# Substitutions in an antibody Fv against a GIY-YIG domain

A tyrosine stands out in this site, on a strand that offers a binder both side chains and backbone groups, with helices and loops alongside. The target is a GIY-YIG domain-containing protein from the FCB group of bacteria. Every structure and binding outcome here is a prediction, untested by experiment.

Target sequence: MPFWVYILKSRTEDRYYIGSTQNLKKRLEEHNSKKKRWTSRFQPWEIMYSEAFSNRGEAVKRERMLKSKEGIKEKLQIIEKSNQVEHP

Starting Fv: VH: EVQLVESGGGLVQPGGSLRLSCAASGFTIGSYYMSWVRQAPGKGPEWVANIWPGSGSTHYVDSVKGRFTISRDNAKNSLYLQMNSLRAEDTAVYYCARGMGGPWALEYWGQGTLVTVSS VL: DIQMTQSPSSLSASVGDRVTVTCRASEFVANFLNWYQQKPGKAPKVLIYAARNLQSGVPSRFSGSGSGTDFTLTISSLQPEDFATYYCQQGFDWTSTFGQGTKLEIK

This is the structural model for those sequences.
Amino acid sequence: MPFWVYILKSRTEDRYYIGSTQNLKKRLEEHNSKKKRWTSRFQPWEIMYSEAFSNRGEAVKRERMLKSKEGIKEKLQIIEKSNQVEHP
Amino acid sequence: EVQLVESGGGLVQPGGSLRLSCAASGFTIGSYYMSWVRQAPGKGPEWVANIWPGSGSTHYVDSVKGRFTISRDNAKNSLYLQMNSLRAEDTAVYYCARGMGGPWALEYWGQGTLVTVSS
Amino acid sequence: DIQMTQSPSSLSASVGDRVTVTCRASEFVANFLNWYQQKPGKAPKVLIYAARNLQSGVPSRFSGSGSGTDFTLTISSLQPEDFATYYCQQGFDWTSTFGQGTKLEIK
Repeated sequence: MPFWVYILKSRTEDRYYIGSTQNLKKRLEEHNSKKKRWTSRFQPWEIMYSEAFSNRGEAVKRERMLKSKEGIKEKLQIIEKSNQVEHP
Repeated sequence: EVQLVESGGGLVQPGGSLRLSCAASGFTIGSYYMSWVRQAPGKGPEWVANIWPGSGSTHYVDSVKGRFTISRDNAKNSLYLQMNSLRAEDTAVYYCARGMGGPWALEYWGQGTLVTVSS
Repeated sequence: DIQMTQSPSSLSASVGDRVTVTCRASEFVANFLNWYQQKPGKAPKVLIYAARNLQSGVPSRFSGSGSGTDFTLTISSLQPEDFATYYCQQGFDWTSTFGQGTKLEIK
């Protein structure tokens, strides 16, 4: 079973969420559940990016890097590539 | 302009080895999800291997694990597939492809290179 | 591995017809479902990515819908150049599985 680092995009606002999990479907359902959280305001969420790792340590390290100041450029590049429009 | 050009295909006997190359231009290969996809005569495409941007994590379809190795050389802007212990069922056109982040659609494909494994 | 099953395996249709092709995943794939067109002697070409998004340069008569496990590709008014084989592909799992294809023949 792979470990996933993922980025969610809100379908209603320009907002993103980064996390890691062993079960992308269950985690997505949790973010879209009726539980009262700050993220409930931005539902529904969709997965826009996922990246598989063979071990948890690498996935956690990747998640931390993408959330960090040093990782902001790469995070933005991933988001841009996930929404890429082919140049006419 | 994004371009992918495969090379290295040919006729090889079962048990033999072959190394495929894919020269990329118009983008930096290490920044993108890259994949090898093969298509046997009369069949649909079959994903073979991928290499993830940044981390360089690699994954393989079960039928090639332990026999095939995907790699990239960022200095040469090239992707490779080392194929060892080849079998008749590995006969296919092999494509190099660049993935679109998120949905991992393969938005750019090379022309393909034919690998024939026959005694 | 996630298995992708397309229906129908083949169909014949006339220019101007509305055509639908379905794809079913054996497991949840969210909206990470992509559609490709392939003509003889050519590499596949992506038409639709993430279930419903039209790739740049693809005619607007192509559309996609669905999420989770059930997906549909629609051609609203078939043109002669649409004669091809169509494939779905899931990008949710690291295995990146393709469907077996739907061959579209023009009557």

Numbering is sequential along each chain. Binder residues carry a VH or VL label, and unlabelled residues belong to the target. Each variant is made from, and compared with, the best design so far, called the parent.

At the start, VH W104 and VL F32 rest against that tyrosine, Y49. Along the same strand, VL R52 forms a salt bridge with E46, and VH W52 covers E51 and A52. VL F28 and VL F92 meet the helix bearing L24, K25 and L28.

## 1. VL F32L

VL F32L makes binding more likely, by the model. The CDR-L1 phenylalanine spans I47, M48 and Y49, whereas leucine keeps only I47. Elsewhere, VH P103 gains contact with S82, VL N31 with E46 and VL F92 with I47, although VH W104 loses its hydrogen bond to the S50 backbone. The smaller side chain may let neighbouring loops settle closer. This variant becomes the parent.

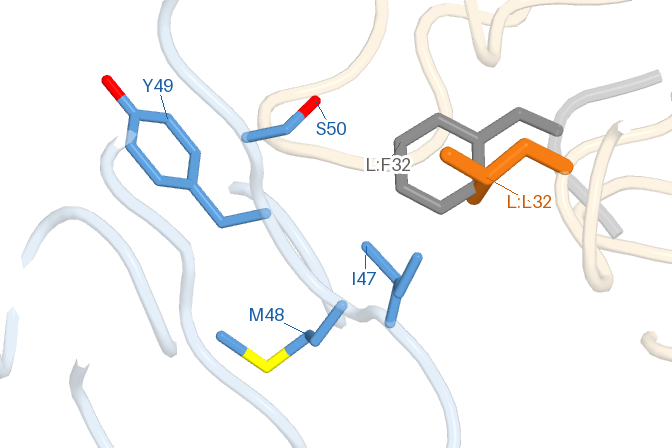
VL F32L beside I47, M48, Y49 and S50, with the old side chain gray, the new one orange and target residues blue. Each close-up shows one of several predicted models, with close polar atoms joined by dashes; the discussion ignores those that don't recur across predictions.

## 2. VH G101I

With VH G101I, predicted binding is far less likely. The backbone of this CDR-H3 glycine hydrogen-bonds to K81 and S82, and the variant cannot be placed reliably on the target. A branched side chain may disturb that close approach in this parent, which is retained.

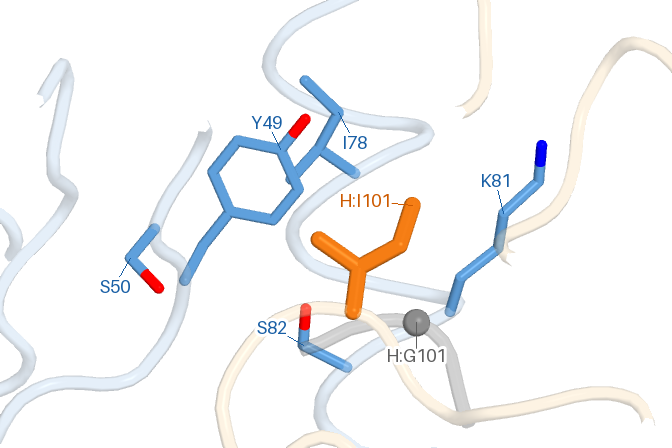
VH G101I laid onto the parent's pose, near Y49, I78, K81 and S82.

## 3. VH Y108D

The VH Y108D variant is far less likely to bind, by the model, and is dropped. This CDR-H3 tyrosine has no persistent target contact, yet aspartate leaves the binding arrangement uncertain. Direct contacts do not explain this, though the ring may support the loop.

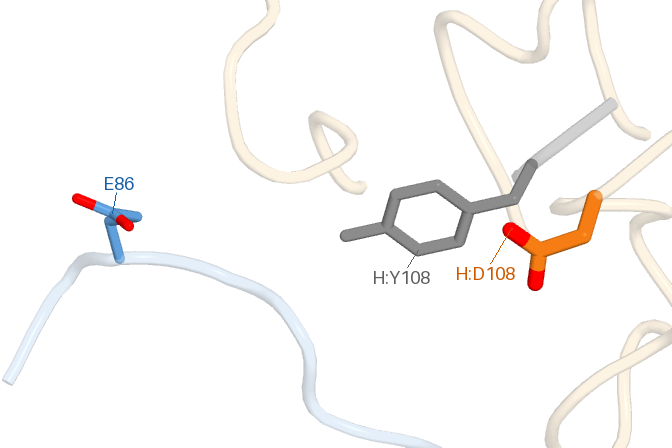
VH Y108D with target E86.

## 4. VH Y32D/G54Y/S57R

Combining VH Y32D/G54Y/S57R sharply lowers the modelled chance of binding. In the parent, VH Y32 in CDR-H1 lies against K81, while in CDR-H2 VH G54 grazes E51 and VH S57 hydrogen-bonds to the A52 backbone. The variant has no dependable placement and is discarded. Lost packing or crowding beside the strand could be responsible, but the effects cannot be separated.

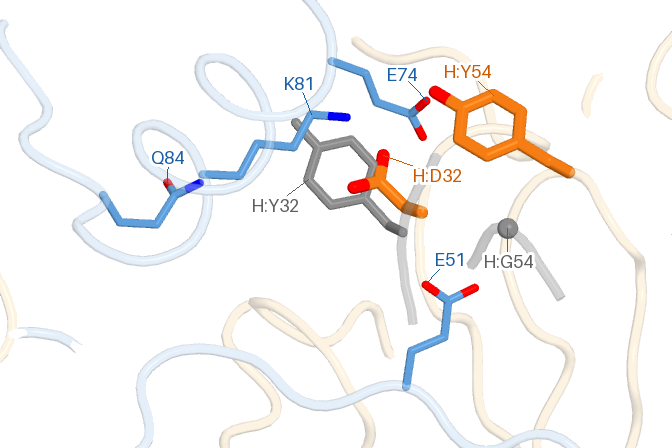
VH Y32D/G54Y laid onto the parent's pose, with E51, E74, K81 and Q84.

## 5. VL W94V

By the model, VL W94V is more likely to bind. Tryptophan at this CDR-L3 position contacts P2, while valine reaches both P2 and W4. A compact hydrophobic group seems to fit better here, even though a hydrogen bond from the VH S55 backbone to E51 disappears. The substitution is carried forward.

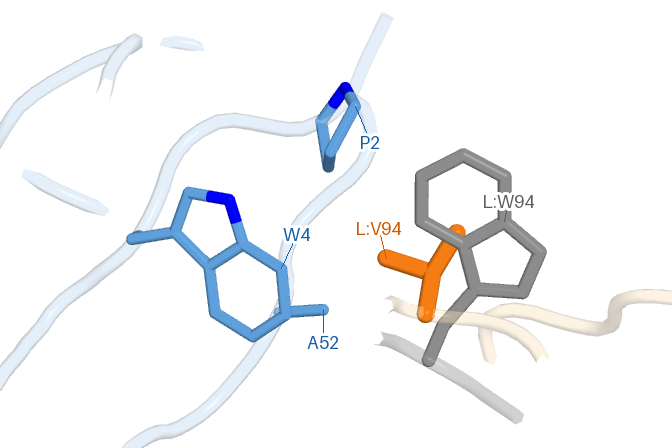
VL W94V beside P2, W4 and A52.

## 6. VL R52W/S56R/V94I

Predicted binding becomes less likely with VL R52W/S56R/V94I. In CDR-L2, VL R52 pairs with E46 while sitting near the similarly charged R11. Tryptophan rests on R11 but gives up the salt bridge. VL R56 brushes Q84, where serine had no lasting contact, and VL I94 adds A52 to valine's contacts. VL N31 also loses its packing against E46, so weaker engagement of that glutamate may outweigh the gains. The parent stays.

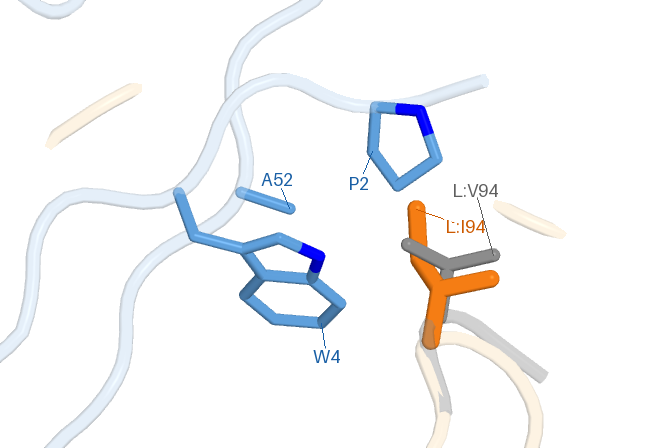
VL V94I beside P2, W4 and A52.

## 7. VL R52S

VL R52S alone leaves the Fv far less likely to bind in the model. Serine is too short to replace arginine and has no charge to pair with E46, and no reliable complex emerges. The salt bridge appears to be worth more than any relief from repulsion by R11, so arginine remains.

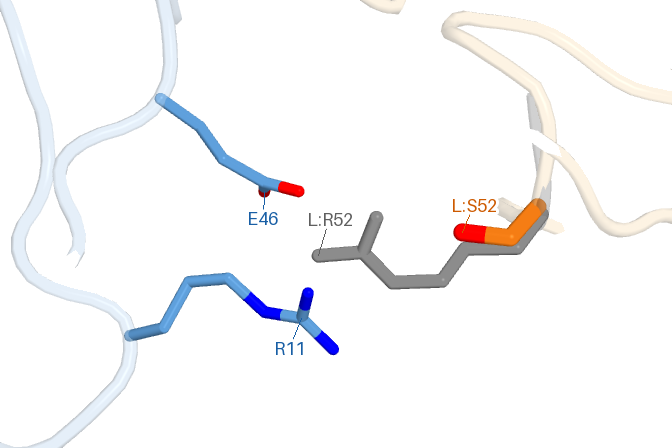
VL R52S laid onto the parent's pose, near R11 and E46.

## 8. VL L32Y/F92N/D93N

For VL L32Y/F92N/D93N, the computed likelihood of binding falls steeply. In the parent, VL L32 and VL F92 share I47, VL F92 also covers L24, and VL D93 skims W4. The variant's position is unresolved, and it is set aside. Putting a polar amide against a hydrophobic patch is one plausible cost, but any of the substitutions could contribute.

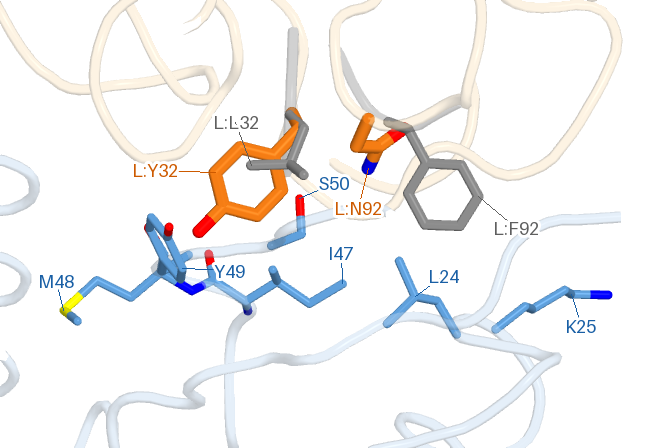
VL L32Y/F92N laid onto the parent's pose, near L24, K25, I47 and Y49.

## 9. VL Y49K

VL Y49K is about as likely to bind as the parent, by the model. This framework tyrosine lies against V85 and hydrogen-bonds to its backbone, whereas lysine only brushes Q84 and V85. The tyrosine's contacts thus seem dispensable, but lysine brings no advantage and is not adopted.

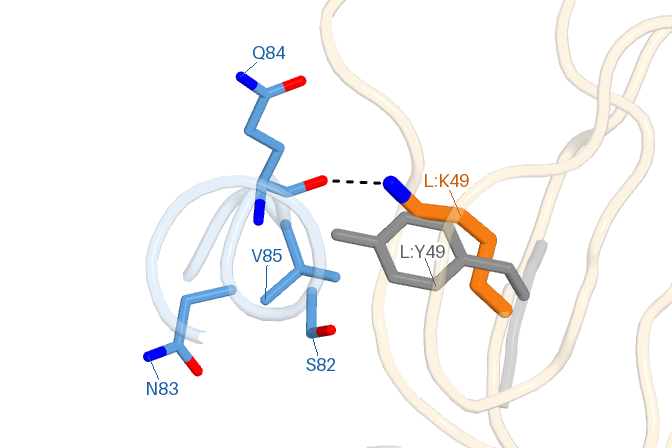
VL Y49K beside S82, N83, Q84 and V85.

## 10. VH G102R

The model makes VH G102R far less likely to bind. This CDR-H3 glycine lightly touches M48, Y49, S50 and S82. Arginine presses against M48, Y49 and S82 and hydrogen-bonds to the M48 backbone. Added contacts can mislead: fitting a large charged group here may cost more in strain and lost hydration than it returns. Glycine stays.

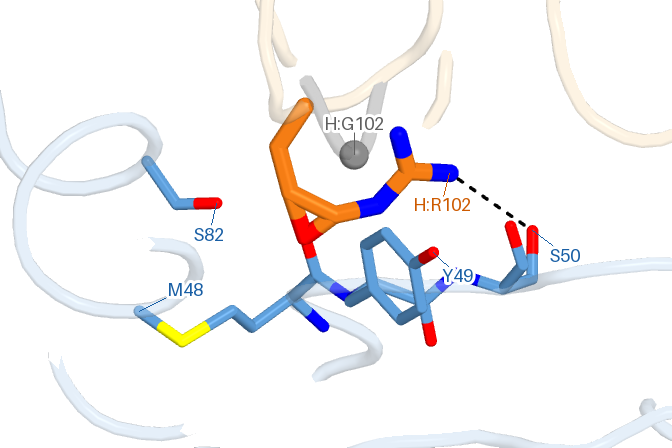
VH G102R among M48, Y49, S50 and S82.

## 11. VL Y49L

VL Y49L greatly reduces the predicted chance of binding and is rejected. The parent's tyrosine engages V85, but with leucine the complex has no trustworthy arrangement. Since lysine is tolerated, losing the tyrosine's contacts is an insufficient explanation. The position may prefer a side chain with a polar tip.

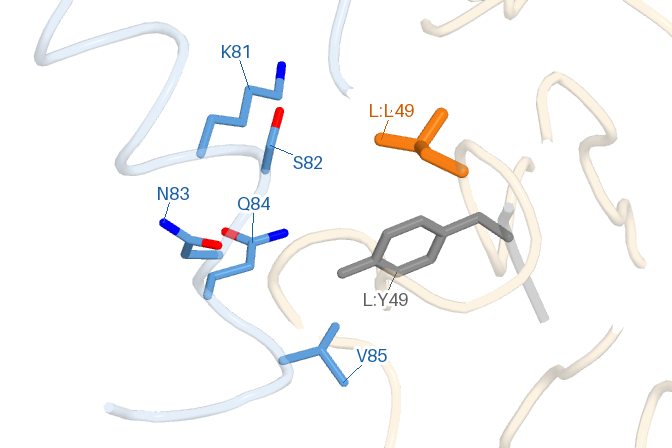
VL Y49L with the target segment from K81 to V85.

## 12. VL D93Q

Binding is far less likely with VL D93Q, by the model. The CDR-L3 aspartate makes only glancing contact with W4, which does not explain why the glutamine variant lacks a clear placement. Aspartate may help shape the loop, and it is kept.

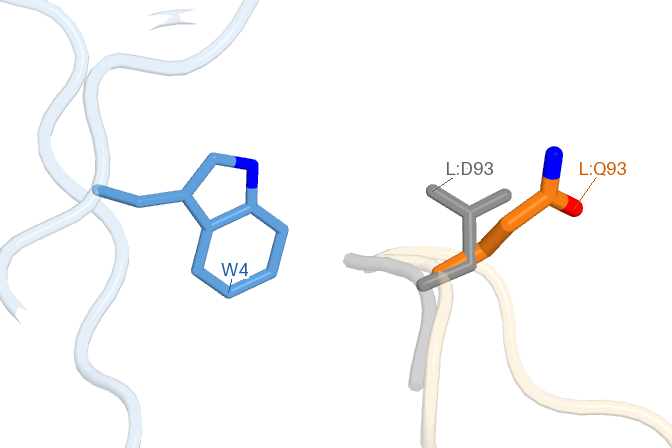
VL D93Q laid onto the parent's pose, near W4.

## 13. VH G54N

VH G54N raises the modelled likelihood of binding. Glycine has no stable target contact in this parent, while asparagine hydrogen-bonds to E51, and neighbouring VH S55 gains a hydrogen bond to the A52 backbone. A short amide is a natural donor to a carboxylate and may secure CDR-H2 against the strand. This is the new parent.

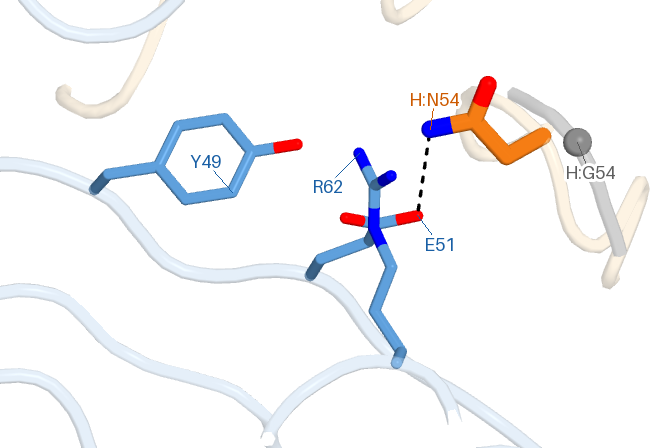
VH G54N with Y49, E51 and R62.

## 14. VH G101I/W104H and VL G91T

Together, VH G101I/W104H and VL G91T make the Fv more likely to bind, by the model, and all are carried forward. VH G101 only grazes M48, K81 and S82 in this parent, whereas isoleucine nestles against Y49, I78 and K81. VH H104 keeps tryptophan's contact with Y49 and a bond to the S50 backbone, which the parent has regained, but gives up the other S50 interactions. VH Y32 loses its packing on K81, and VL position 91 has no lasting target contact before or after.

The same isoleucine fares very poorly in variant 2. The smaller histidine may make room for it, but the parent has also changed since then, so no single substitution can take the credit.

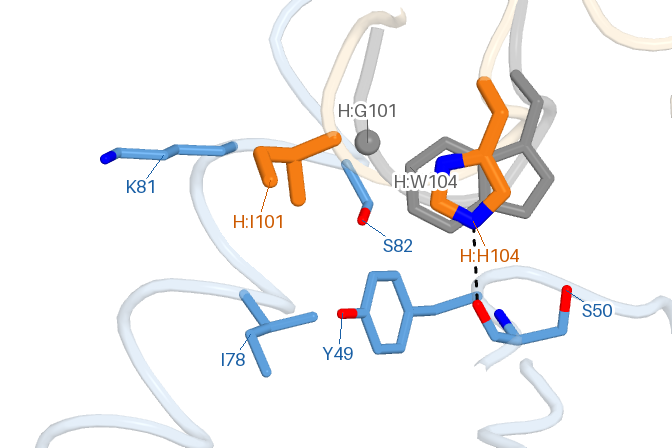
VH G101I/W104H among Y49, S50, I78, K81 and S82.

## 15. VH Y32N/G102P and VL R52H

The variant with VH Y32N/G102P and VL R52H is predicted to be less likely to bind. VH N32 loses tyrosine's faint touch on K81, VH P102 trades glycine's light contacts for packing on S82, and VH H104 comes away from Y49. VL H52 contacts R11 and E46, with a hydrogen bond to E46 replacing the salt bridge. A reshaped CDR-H3 or the lost charge pair could account for the decline. The parent is unchanged.

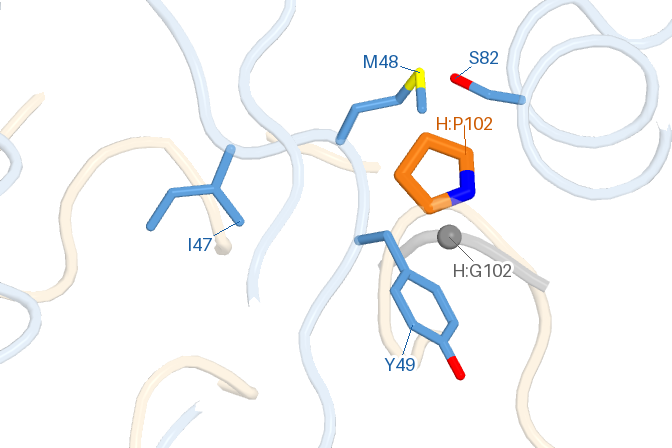
VH G102P near I47, M48, Y49 and S82.

## 16. VL N31S

VL N31S leaves the predicted chance of binding essentially level. The CDR-L1 asparagine rests on E46 and hydrogen-bonds to the I47 backbone, while serine merely skims E46. Those contacts apparently add little on balance. The parent keeps asparagine.

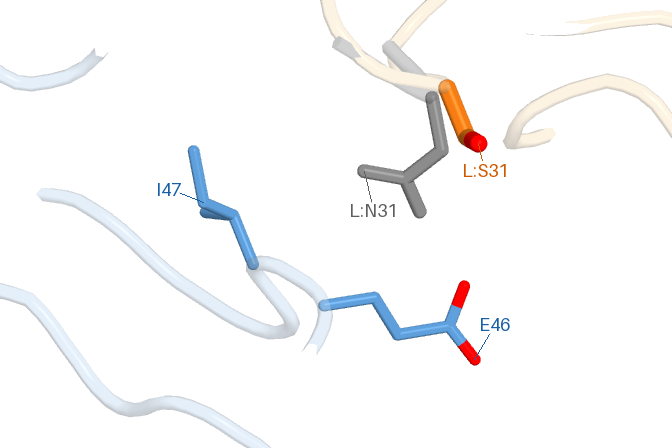
VL N31S beside E46 and I47.

## 17. VL L32Q

By the model, VL L32Q makes little difference to the likelihood of binding. Glutamine preserves leucine's packing on I47 and adds a bond to its backbone. VH Y32 gains a hydrogen bond to K81, while VL N31 loses its packing on E46. The changes may cancel, and leucine is retained.

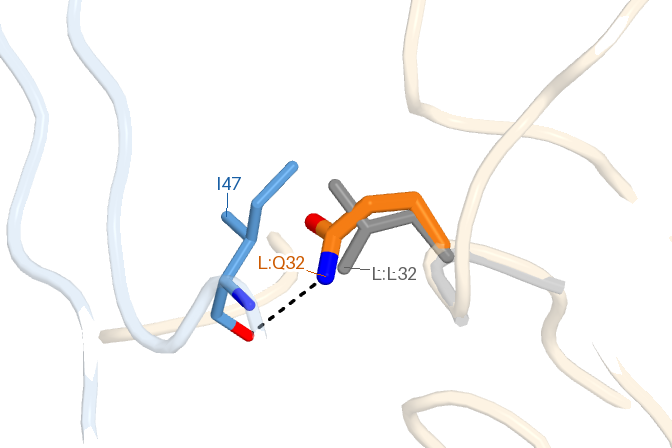
VL L32Q beside I47.

## 18. VH S55G

With VH S55G, modelled binding is about as likely as before. Serine bonds to the A52 backbone and lies against F53, whereas glycine just brushes F53 and E58. CDR-H2 seems to compensate, as VH S57 forms hydrogen bonds with the A52 backbone and VH N54 meets R62. The substitution is not taken up.

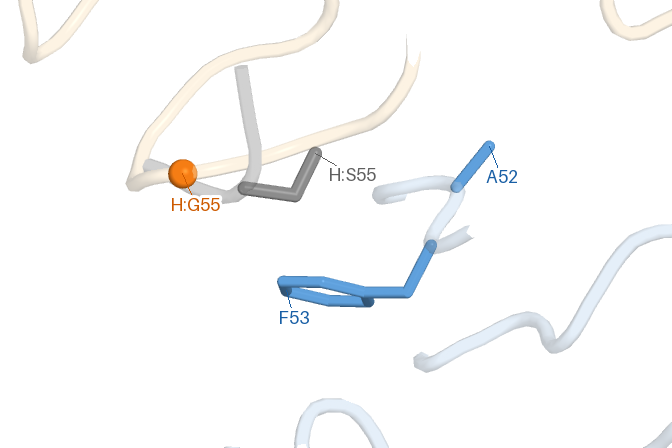
VH S55G beside A52 and F53.

## The resulting design

The best design is variant 14, which carries VH G54N/G101I/W104H and VL F32L/G91T/W94V. By the model, it is far more likely to bind than the starting Fv, and its interface is predicted with confidence.

Final Fv: VH: EVQLVESGGGLVQPGGSLRLSCAASGFTIGSYYMSWVRQAPGKGPEWVANIWPNSGSTHYVDSVKGRFTISRDNAKNSLYLQMNSLRAEDTAVYYCARGMIGPHALEYWGQGTLVTVSS VL: DIQMTQSPSSLSASVGDRVTVTCRASEFVANLLNWYQQKPGKAPKVLIYAARNLQSGVPSRFSGSGSGTDFTLTISSLQPEDFATYYCQQTFDVTSTFGQGTKLEIK

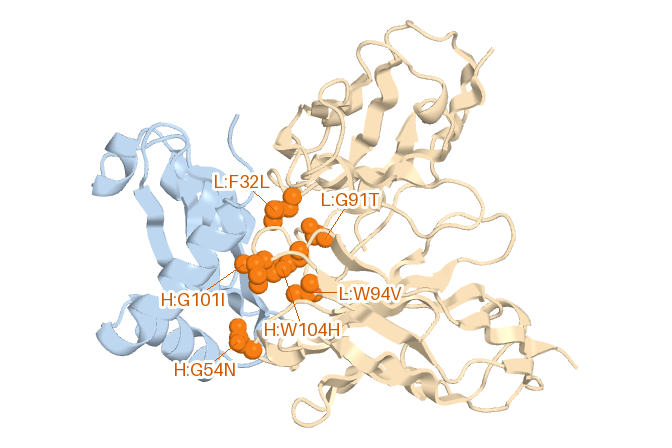
The whole final complex, with the target pale blue, the binder pale orange and side chains that differ from the start as orange spheres.

## What this target wants from a binder

The predictions favor a binder that follows the strand from E46 to F53 with matched polar groups: a positive VL R52 for E46, an amide at VH 54 for E51, and backbone hydrogen bonds from VH H104 and CDR-H2. Aromatic packing comes from VH W52 over W4 and S50 to A52, and from VL F28 and VL F92 on the L24 to L28 helix.

Elsewhere they favor moderate size: leucine or glutamine at VL 32 against I47, and valine at VL 94 against P2 and W4. VH I101 bridges Y49, I78 and K81, but is favored only in the design that also has VH H104 and VL T91.

They disfavor replacing VL R52, putting arginine at VH 102, and the substitutions VH Y108D, VL D93Q and VL Y49L, whose large costs direct contacts do not explain. VL 31 and VH 55 each tolerate a smaller residue. Extra contacts alone are no guarantee of better predicted binding.